Biochemist: The target is an AAA domain-containing protein from Paenibacillus: MEVIVLSQQLSYEKTHLLISNFLNESNDKVFCFLTAEHTIGNSFVLKRYCKDNVYAIYMNLMSTRSTKSLILQLLHAIEVPFVKQYQNDYLVHLLCSELMRKKISHFVFDNIQELEASKNIFEIFELLRYLNINTDVQYICVGSNMSESLSTEITRRSEFLNVI

The starting minibinder is: MVTFEDVKRLAREARRLLVDEGDPEAARRAARRFFRKYPDEVRRLSDLIARVHREAKREGDPGLIYAARFLFKYWYFLFFIPGGRA

The two are predicted to dock like this:
């Protein structure tokens, strides 16, 4: 059987409503997954949402080969200077501290499928869960055309996941 | 195989040690003893500790929230951080 995933064009009003409902009604959920293709129009909607919601951080994900790569992308997205040579535990501590200090409440990940470049998808999702446990940050994951391994890590966390 | 009730008992013990007795080293030792009983259940332990944390948040139990954060941090440190303290 072939699963057909239809491209979803985002509207600002619908996107804002979906995210707001997730954040308000699913406080104990860590991830919200939204199926949408990466288009200029969809990215514009996501960026506009984050501009209008000062505690939301837009990230257009880049290919991520390691957990350290993701940590560095997150620090860059929240505009925290860092030294790349620092150990991961220090950088994770810095990230947690700065997320709380800057009152960041959620990330909007555009192109969540870019995490498929990593050989350690489990570790990456555990990092994100670790950040949530320490900072209450939640994640809006937008993507399409995901591999089975990424889909598995998303769906096996269904207790922590809202899929739209 | 480890159960949710097993991990909840550990979290309540950690809460007592951390909050009531102010003894984080004792809490760390209790967590290490517990995790060593389930060496092949890394993924399940992670999910169960996270579930305890979520339940503690829903119930508004700040001591249990703190204990679950402590346990998840210690589990994460042992599994993903080279040279993690046991």
């Amino acid at each position: 059987m072939e699963v057909i995933v239809l491209s979803q064009q985002l509207s600002y009003e619908k996107t804002h409503l979906l995210i707001s409902n997730f954040l308000n009604e699913s406080n104990d959920k860590v991830f919200c997954f939204l199926t949408a293709e990466h288009t200029i129009g969809n990215s514009f909607v996501l960026k506009r949402y984050c501009k209008d919601n000062v505690y939301a951080i837009y990230m257009n994900l880049m290919s991520t080969r390691s957990t350290k790569s993701l940590i560095l992308q997150l620090l860059h997205a929240i505009e925290v200077p860092f030294v790349k040579q620092y150990q991961n535990d220090y950088l994770v501590h810095l990230l947690c501290s700065e997320l709380m200090r800057k009152k960041i409440s959620h990330f909007v990940f555009d192109n969540i499928q870019e995490l498929e470049a990593s050989k350690n998808i489990f570790e990456i999702f555990e990092l994100l869960r670790y950040l949530n446990i320490n900072t209450d940050v939640q994640y809006i994951c937008v993507g399409s055309n995901m591999s089975e391994s990424l889909s598995t890590e998303i769906t096996r966390r269904s207790e922590f996941l809202n899929v739209i | 195989m480890v159960t949710f009730e097993d991990v909840k008992r550990l979290a309540r013990e950690a809460r007592r040690l951390l909050v009531d007795e102010g003894d984080p080293e004792a809490a760390r030792r209790a967590a290490r003893r517990f995790f060593r009983k389930y060496p092949d259940e890394v993924r399940r332990l992670s999910d169960l500790i996270a579930r305890v944390h979520r339940e503690a948040k829903r119930e508004g139990d700040p001591g249990l929230i703190y204990a679950a954060r402590f346990l998840f941090k210690y589990w994460y440190f042992l599994f993903f951080i080279p040279g993690g303290r046991a």

All structures and binding effects here are computed predictions, not measurements.

The first round swaps the binder's Asp47, p.Asp47Ala. What happens?

Structural biologist: Asp47, on helix 3, forms salt bridges with target Arg129 and Arg156. The variant is expected to be a much weaker binder. Alanine only touches target Phe160, so the lost charge pairing probably matters. The start remains the reference, our best design so far.

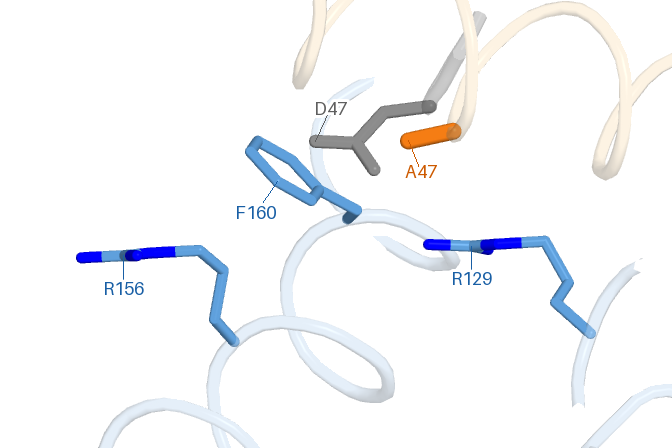
The swap p.Asp47Ala near target Arg129, Arg156 and Phe160, with the old side chain gray, the new one orange and target residues blue. Here and below, any dashes link polar atoms that lie close in one sampled model; only those that persist from model to model count as bonds in the text.

Biochemist: What about p.Arg51Tyr, p.His53Leu and p.Arg69Gln together?

Structural biologist: Arg51 has no steady partner, and His53 touches target Ile133. Arg69, on helix 4, hydrogen-bonds to that isoleucine's backbone and pairs with target Asp136. A weaker binder is expected. The pose shifts, with Leu53 and Gln69 against Ile133 and Tyr51 free. Losing Arg69's polar links may hurt, but no swap is isolated.

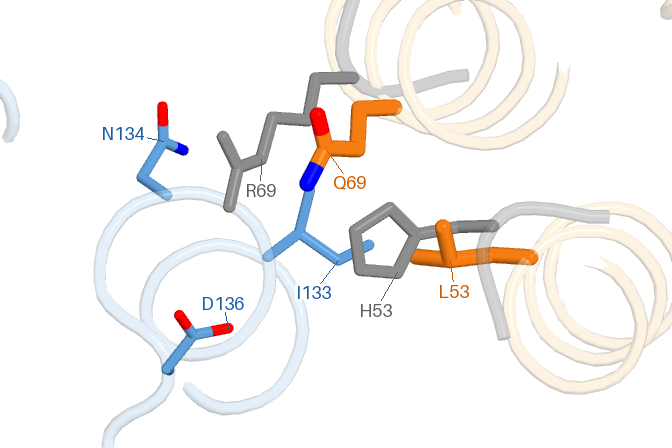
The swaps p.Arg69Gln and p.His53Leu near target Ile133, Asn134 and Asp136.

Biochemist: And p.Tyr76Gly?

Structural biologist: Tyr76, on helix 4, lies against target Glu126, Leu127 and Tyr130. This is expected to be a far weaker binder. Glycine keeps none of those contacts, probably leaving a gap and loosening the helix.

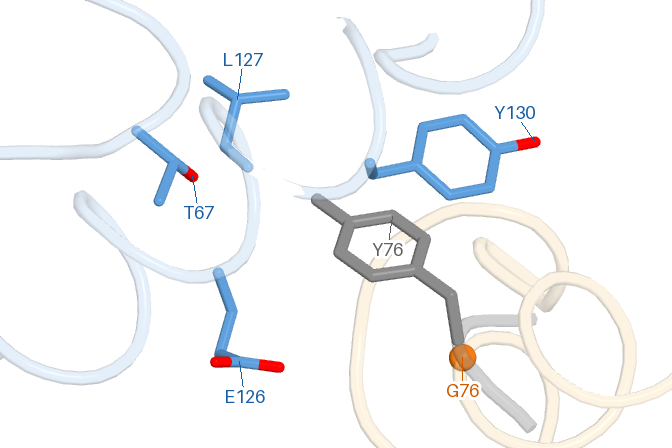
The swap p.Tyr76Gly beside target Glu126, Leu127 and Tyr130.

Biochemist: What does p.Arg54Pro do?

Structural biologist: Arg54, on helix 3, rests against target Asp28. We expect a weaker binder. Proline still touches Asp28, but binder Trp75 loses target Glu126. Lacking a backbone amide hydrogen, proline may distort the helix.

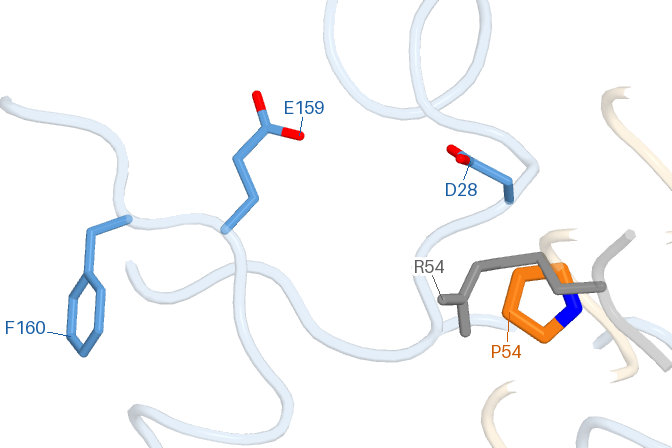
The swap p.Arg54Pro near target Asp28, Glu159 and Phe160.

Biochemist: How about p.Ser46Lys?

Structural biologist: Ser46, on helix 3, hydrogen-bonds to target Glu126 and Arg129. The expectation is a much weaker binder. Its placement is too uncertain to describe contacts, though a long, positive side chain plausibly fits poorly beside Arg129.

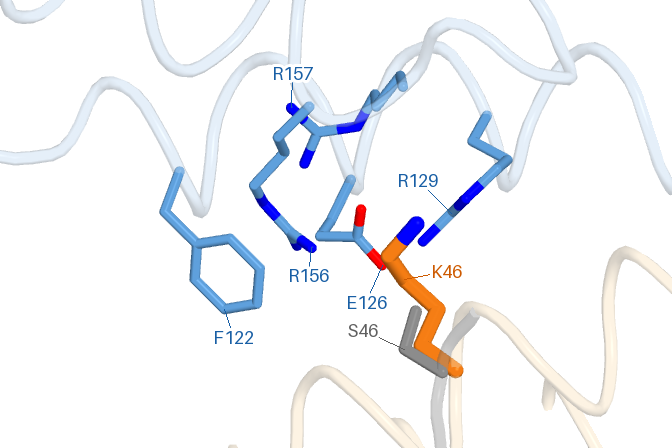
The p.Ser46Lys variant laid onto the earlier pose, near target Glu126, Arg129 and Arg156.

Biochemist: And p.Glu59Ala?

Structural biologist: Glu59, on helix 3, makes no lasting target contact. The variant is expected to be a stronger binder and becomes the reference. Alanine makes none either. Binder Asp47 is no longer close to the like-charged target Glu126, but the contacts do not clearly explain the gain.

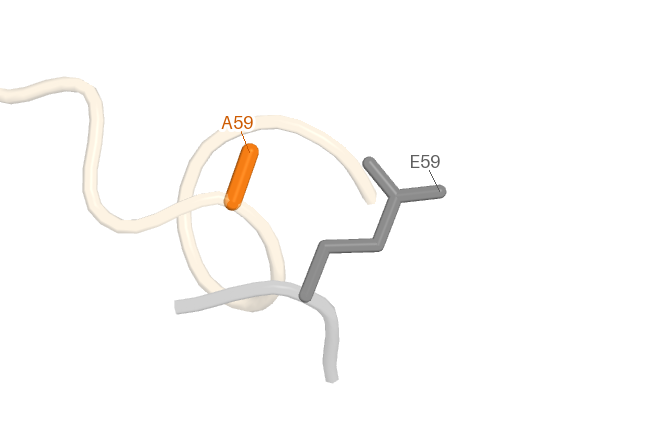
The swap p.Glu59Ala, with no target residue close enough to draw.

Biochemist: What comes of p.Tyr74Met?

Structural biologist: Tyr74, on helix 4, has no steady target partner. An about equally strong binder is expected, so the reference stays. Methionine also finds no partner, which may explain the tolerance.

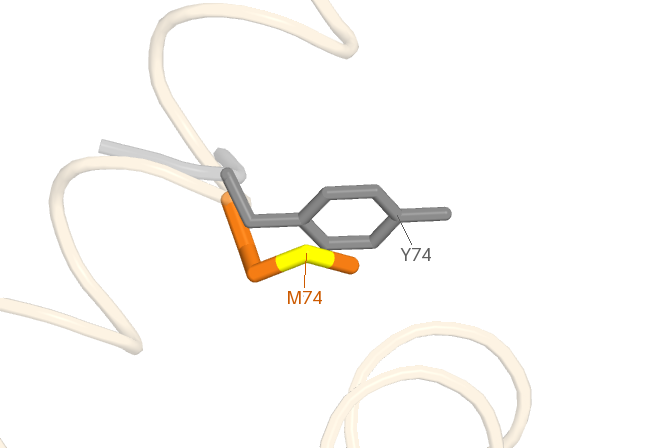
The swap p.Tyr74Met, with no target residue within drawing range.

Biochemist: What about p.Arg43Ile?

Structural biologist: Arg43, on helix 3, touches target Phe122 and Arg156 and pairs with Glu153, despite the target's positive Arg156 and Arg157 nearby. This is expected to be a much weaker binder. Isoleucine keeps the packing but loses the salt bridge, suggesting that the attraction outweighs the repulsion.

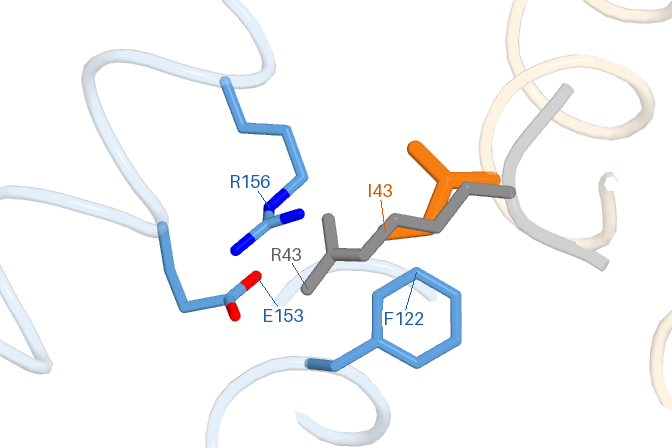
The swap p.Arg43Ile beside target Phe122, Glu153 and Arg156.

Biochemist: How does p.Phe80Met fare?

Structural biologist: Phe80, on helix 4, sits against target Phe122, Glu123 and Glu126. We expect a stronger binder, and the swap joins the reference. Methionine keeps those neighbors, while binder Ala50 gains target Phe160 and binder Arg51 pairs with target Glu159. A flexible side chain may let helix 3 settle better, although binder Arg43 loses its packing against target Arg156.

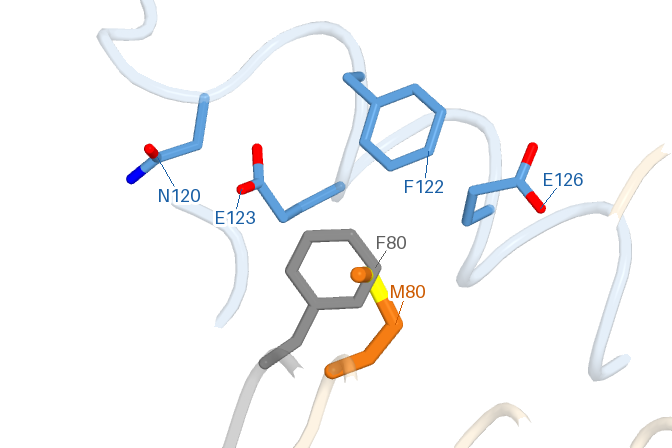
The swap p.Phe80Met beside target Phe122, Glu123 and Glu126.

Biochemist: What if a round combines p.Arg51Lys, p.Arg54Trp and p.Lys57Glu?

Structural biologist: These helix 3 residues now form salt bridges with target Glu159, Asp28 and Asp136, respectively. A far weaker binder is expected. Lys51 touches target Phe160, Trp54 meets target Val163, and Glu57 sits near the like-charged Asp28. Those bridges vanish, as does binder Asp47's with target Arg129. Poorer charge matching is the likely cause, though no single swap can be blamed.

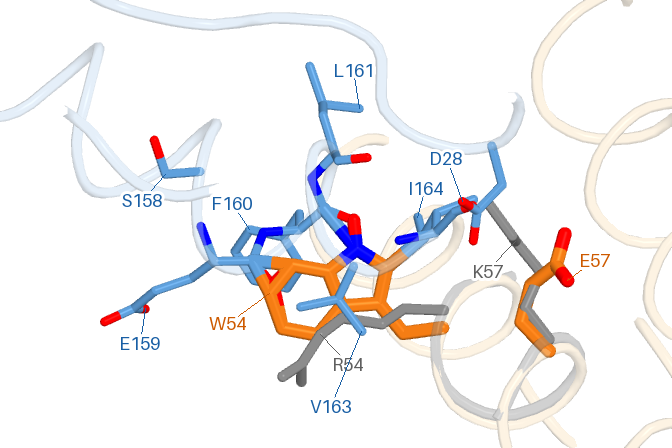
The swaps p.Arg54Trp and p.Lys57Glu near target Asp28, Phe160 and Val163, with the old binder laid onto the new pose.

Biochemist: And p.Lys57Arg, p.Phe72Tyr and p.Ala86Leu?

Structural biologist: Lys57 engages the target's Asp136 and Asn27 backbone. Phe72, on helix 4, lies against target Arg129, Tyr130 and Ile133, while loop residue Ala86 has no steady partner. We expect a similarly strong binder, and the reference stands. Arg57 keeps only the salt bridge, Tyr72 adds hydrogen bonds to target Glu126 and Arg129, and Leu86 stays free. Gains and losses may cancel.

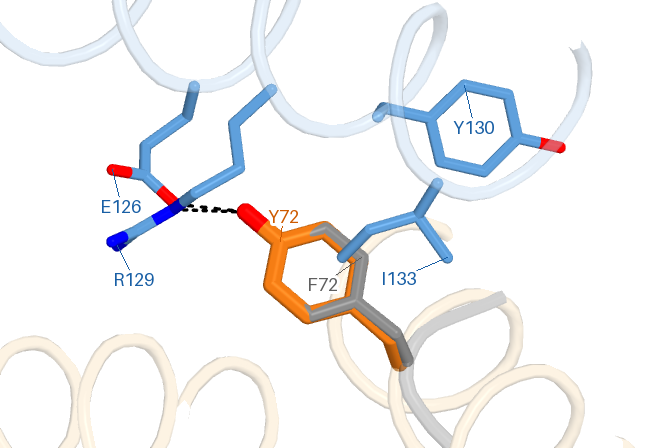
The swap p.Phe72Tyr among target Glu126, Arg129, Tyr130 and Ile133.

Biochemist: What about p.Arg54Lys, p.Arg58Ile and p.Phe72Val?

Structural biologist: Both arginines pair with target Asp28, and Phe72 covers target Arg129, Tyr130 and Ile133. This is expected to be a much weaker binder. Lys54 merely touches Asp28, Ile58 loses contact, and Val72 no longer reaches Arg129. Lost salt bridges and reduced packing could both contribute.

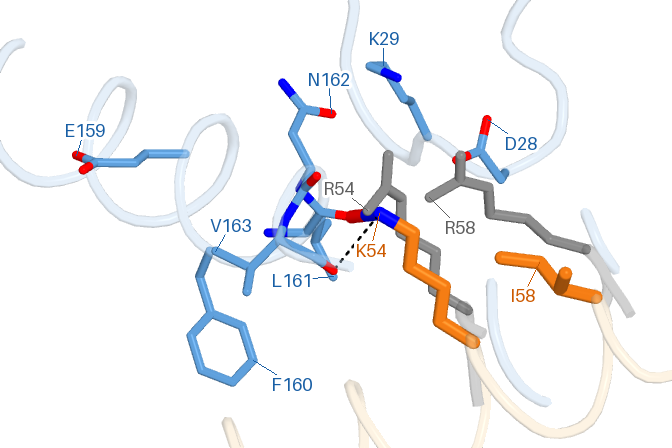
The swaps p.Arg54Lys and p.Arg58Ile near target Asp28, Lys29 and Phe160.

Biochemist: What happens with p.Asp47Arg?

Structural biologist: Asp47 bridges target Arg129 and Arg156 while lying near target Glu126. The expectation is a far weaker binder. Arginine, like alanine earlier, only touches target Phe160. Both results suggest that this site needs a negative charge.

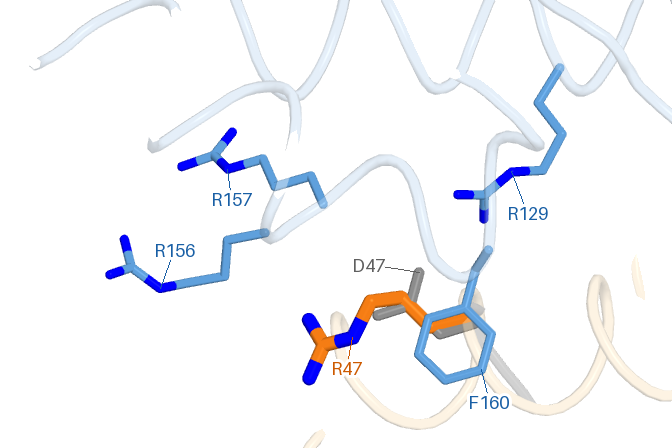
The swap p.Asp47Arg near target Arg129, Arg156, Arg157 and Phe160.

Biochemist: And the round with p.Leu64Met, p.Tyr74Met and p.Met80Ile?

Structural biologist: Of these helix 4 residues, only Met80 steadily touches the target, at Phe122, Glu123 and Glu126. A stronger binder is expected, and all three swaps enter the reference. Ile80 keeps Phe122 and Glu123, neither new methionine finds a partner, and binder Phe77 and the Arg85 backbone gain contacts with target His93. That broader interface may help, but the credit cannot be assigned to one swap.

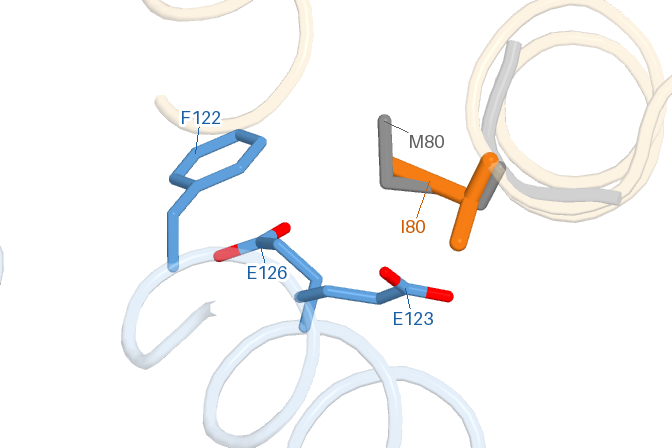
The swap p.Met80Ile beside target Phe122, Glu123 and Glu126.

Biochemist: What does p.Lys57Ser do?

Structural biologist: Lys57 still pairs with target Asp136 and hydrogen-bonds to the target's Asn27 backbone. We expect a weaker binder, so lysine stays. Serine makes neither contact, probably because it is short and uncharged.

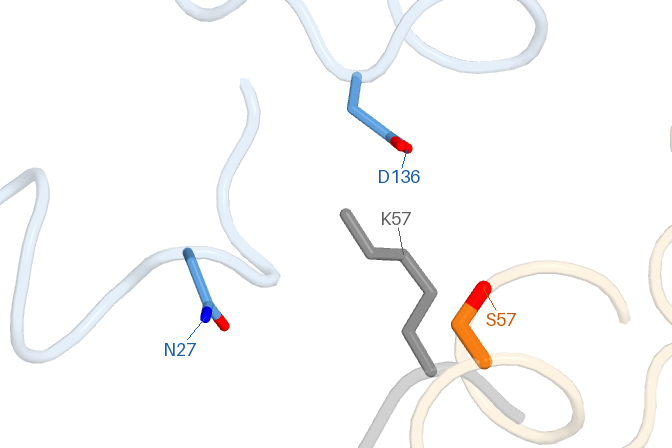
The swap p.Lys57Ser near target Asn27 and Asp136.

Biochemist: Which design ranks highest overall?

Structural biologist: The one carrying p.Glu59Ala, p.Leu64Met, p.Tyr74Met and p.Phe80Ile. It is expected to be a much stronger binder than the start, with a confidently modelled interface. Its sequence is: MVTFEDVKRLAREARRLLVDEGDPEAARRAARRFFRKYPDEVRRLSDLIARVHREAKRAGDPGMIYAARFLFKMWYFLFIIPGGRA

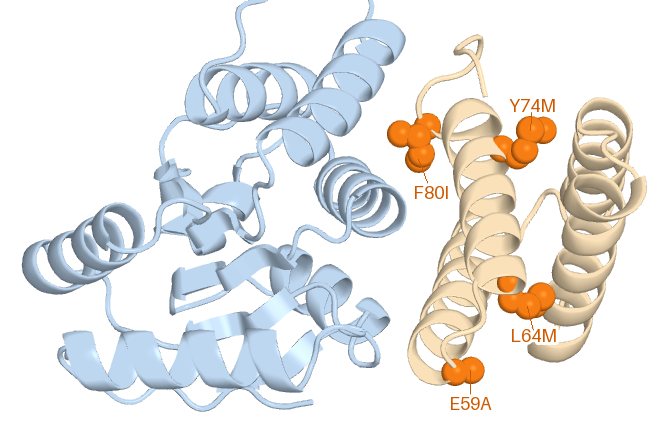
The whole final complex, with the target pale blue, the binder pale orange and side chains that differ from the start as orange spheres.

Biochemist: So what does this target want from a binder?

Structural biologist: On helix 3, the predictions favor matched charges: an acid at 47 for target Arg129 and Arg156, a small hydrogen-bonding residue at 46, and positive side chains at 43 and 57 for target Glu153 and Asp136. Arginines at 51, 54 and 58 appear to suit target Glu159 and Asp28, though that evidence comes mostly from combined swaps.

On helix 4, they favor aromatics at 76 and probably 72, against target Tyr130, and methionine or isoleucine at 80, beside target Phe122. They disfavor removing or reversing the paired charges, lysine at 46, glycine at 76 and proline at 54.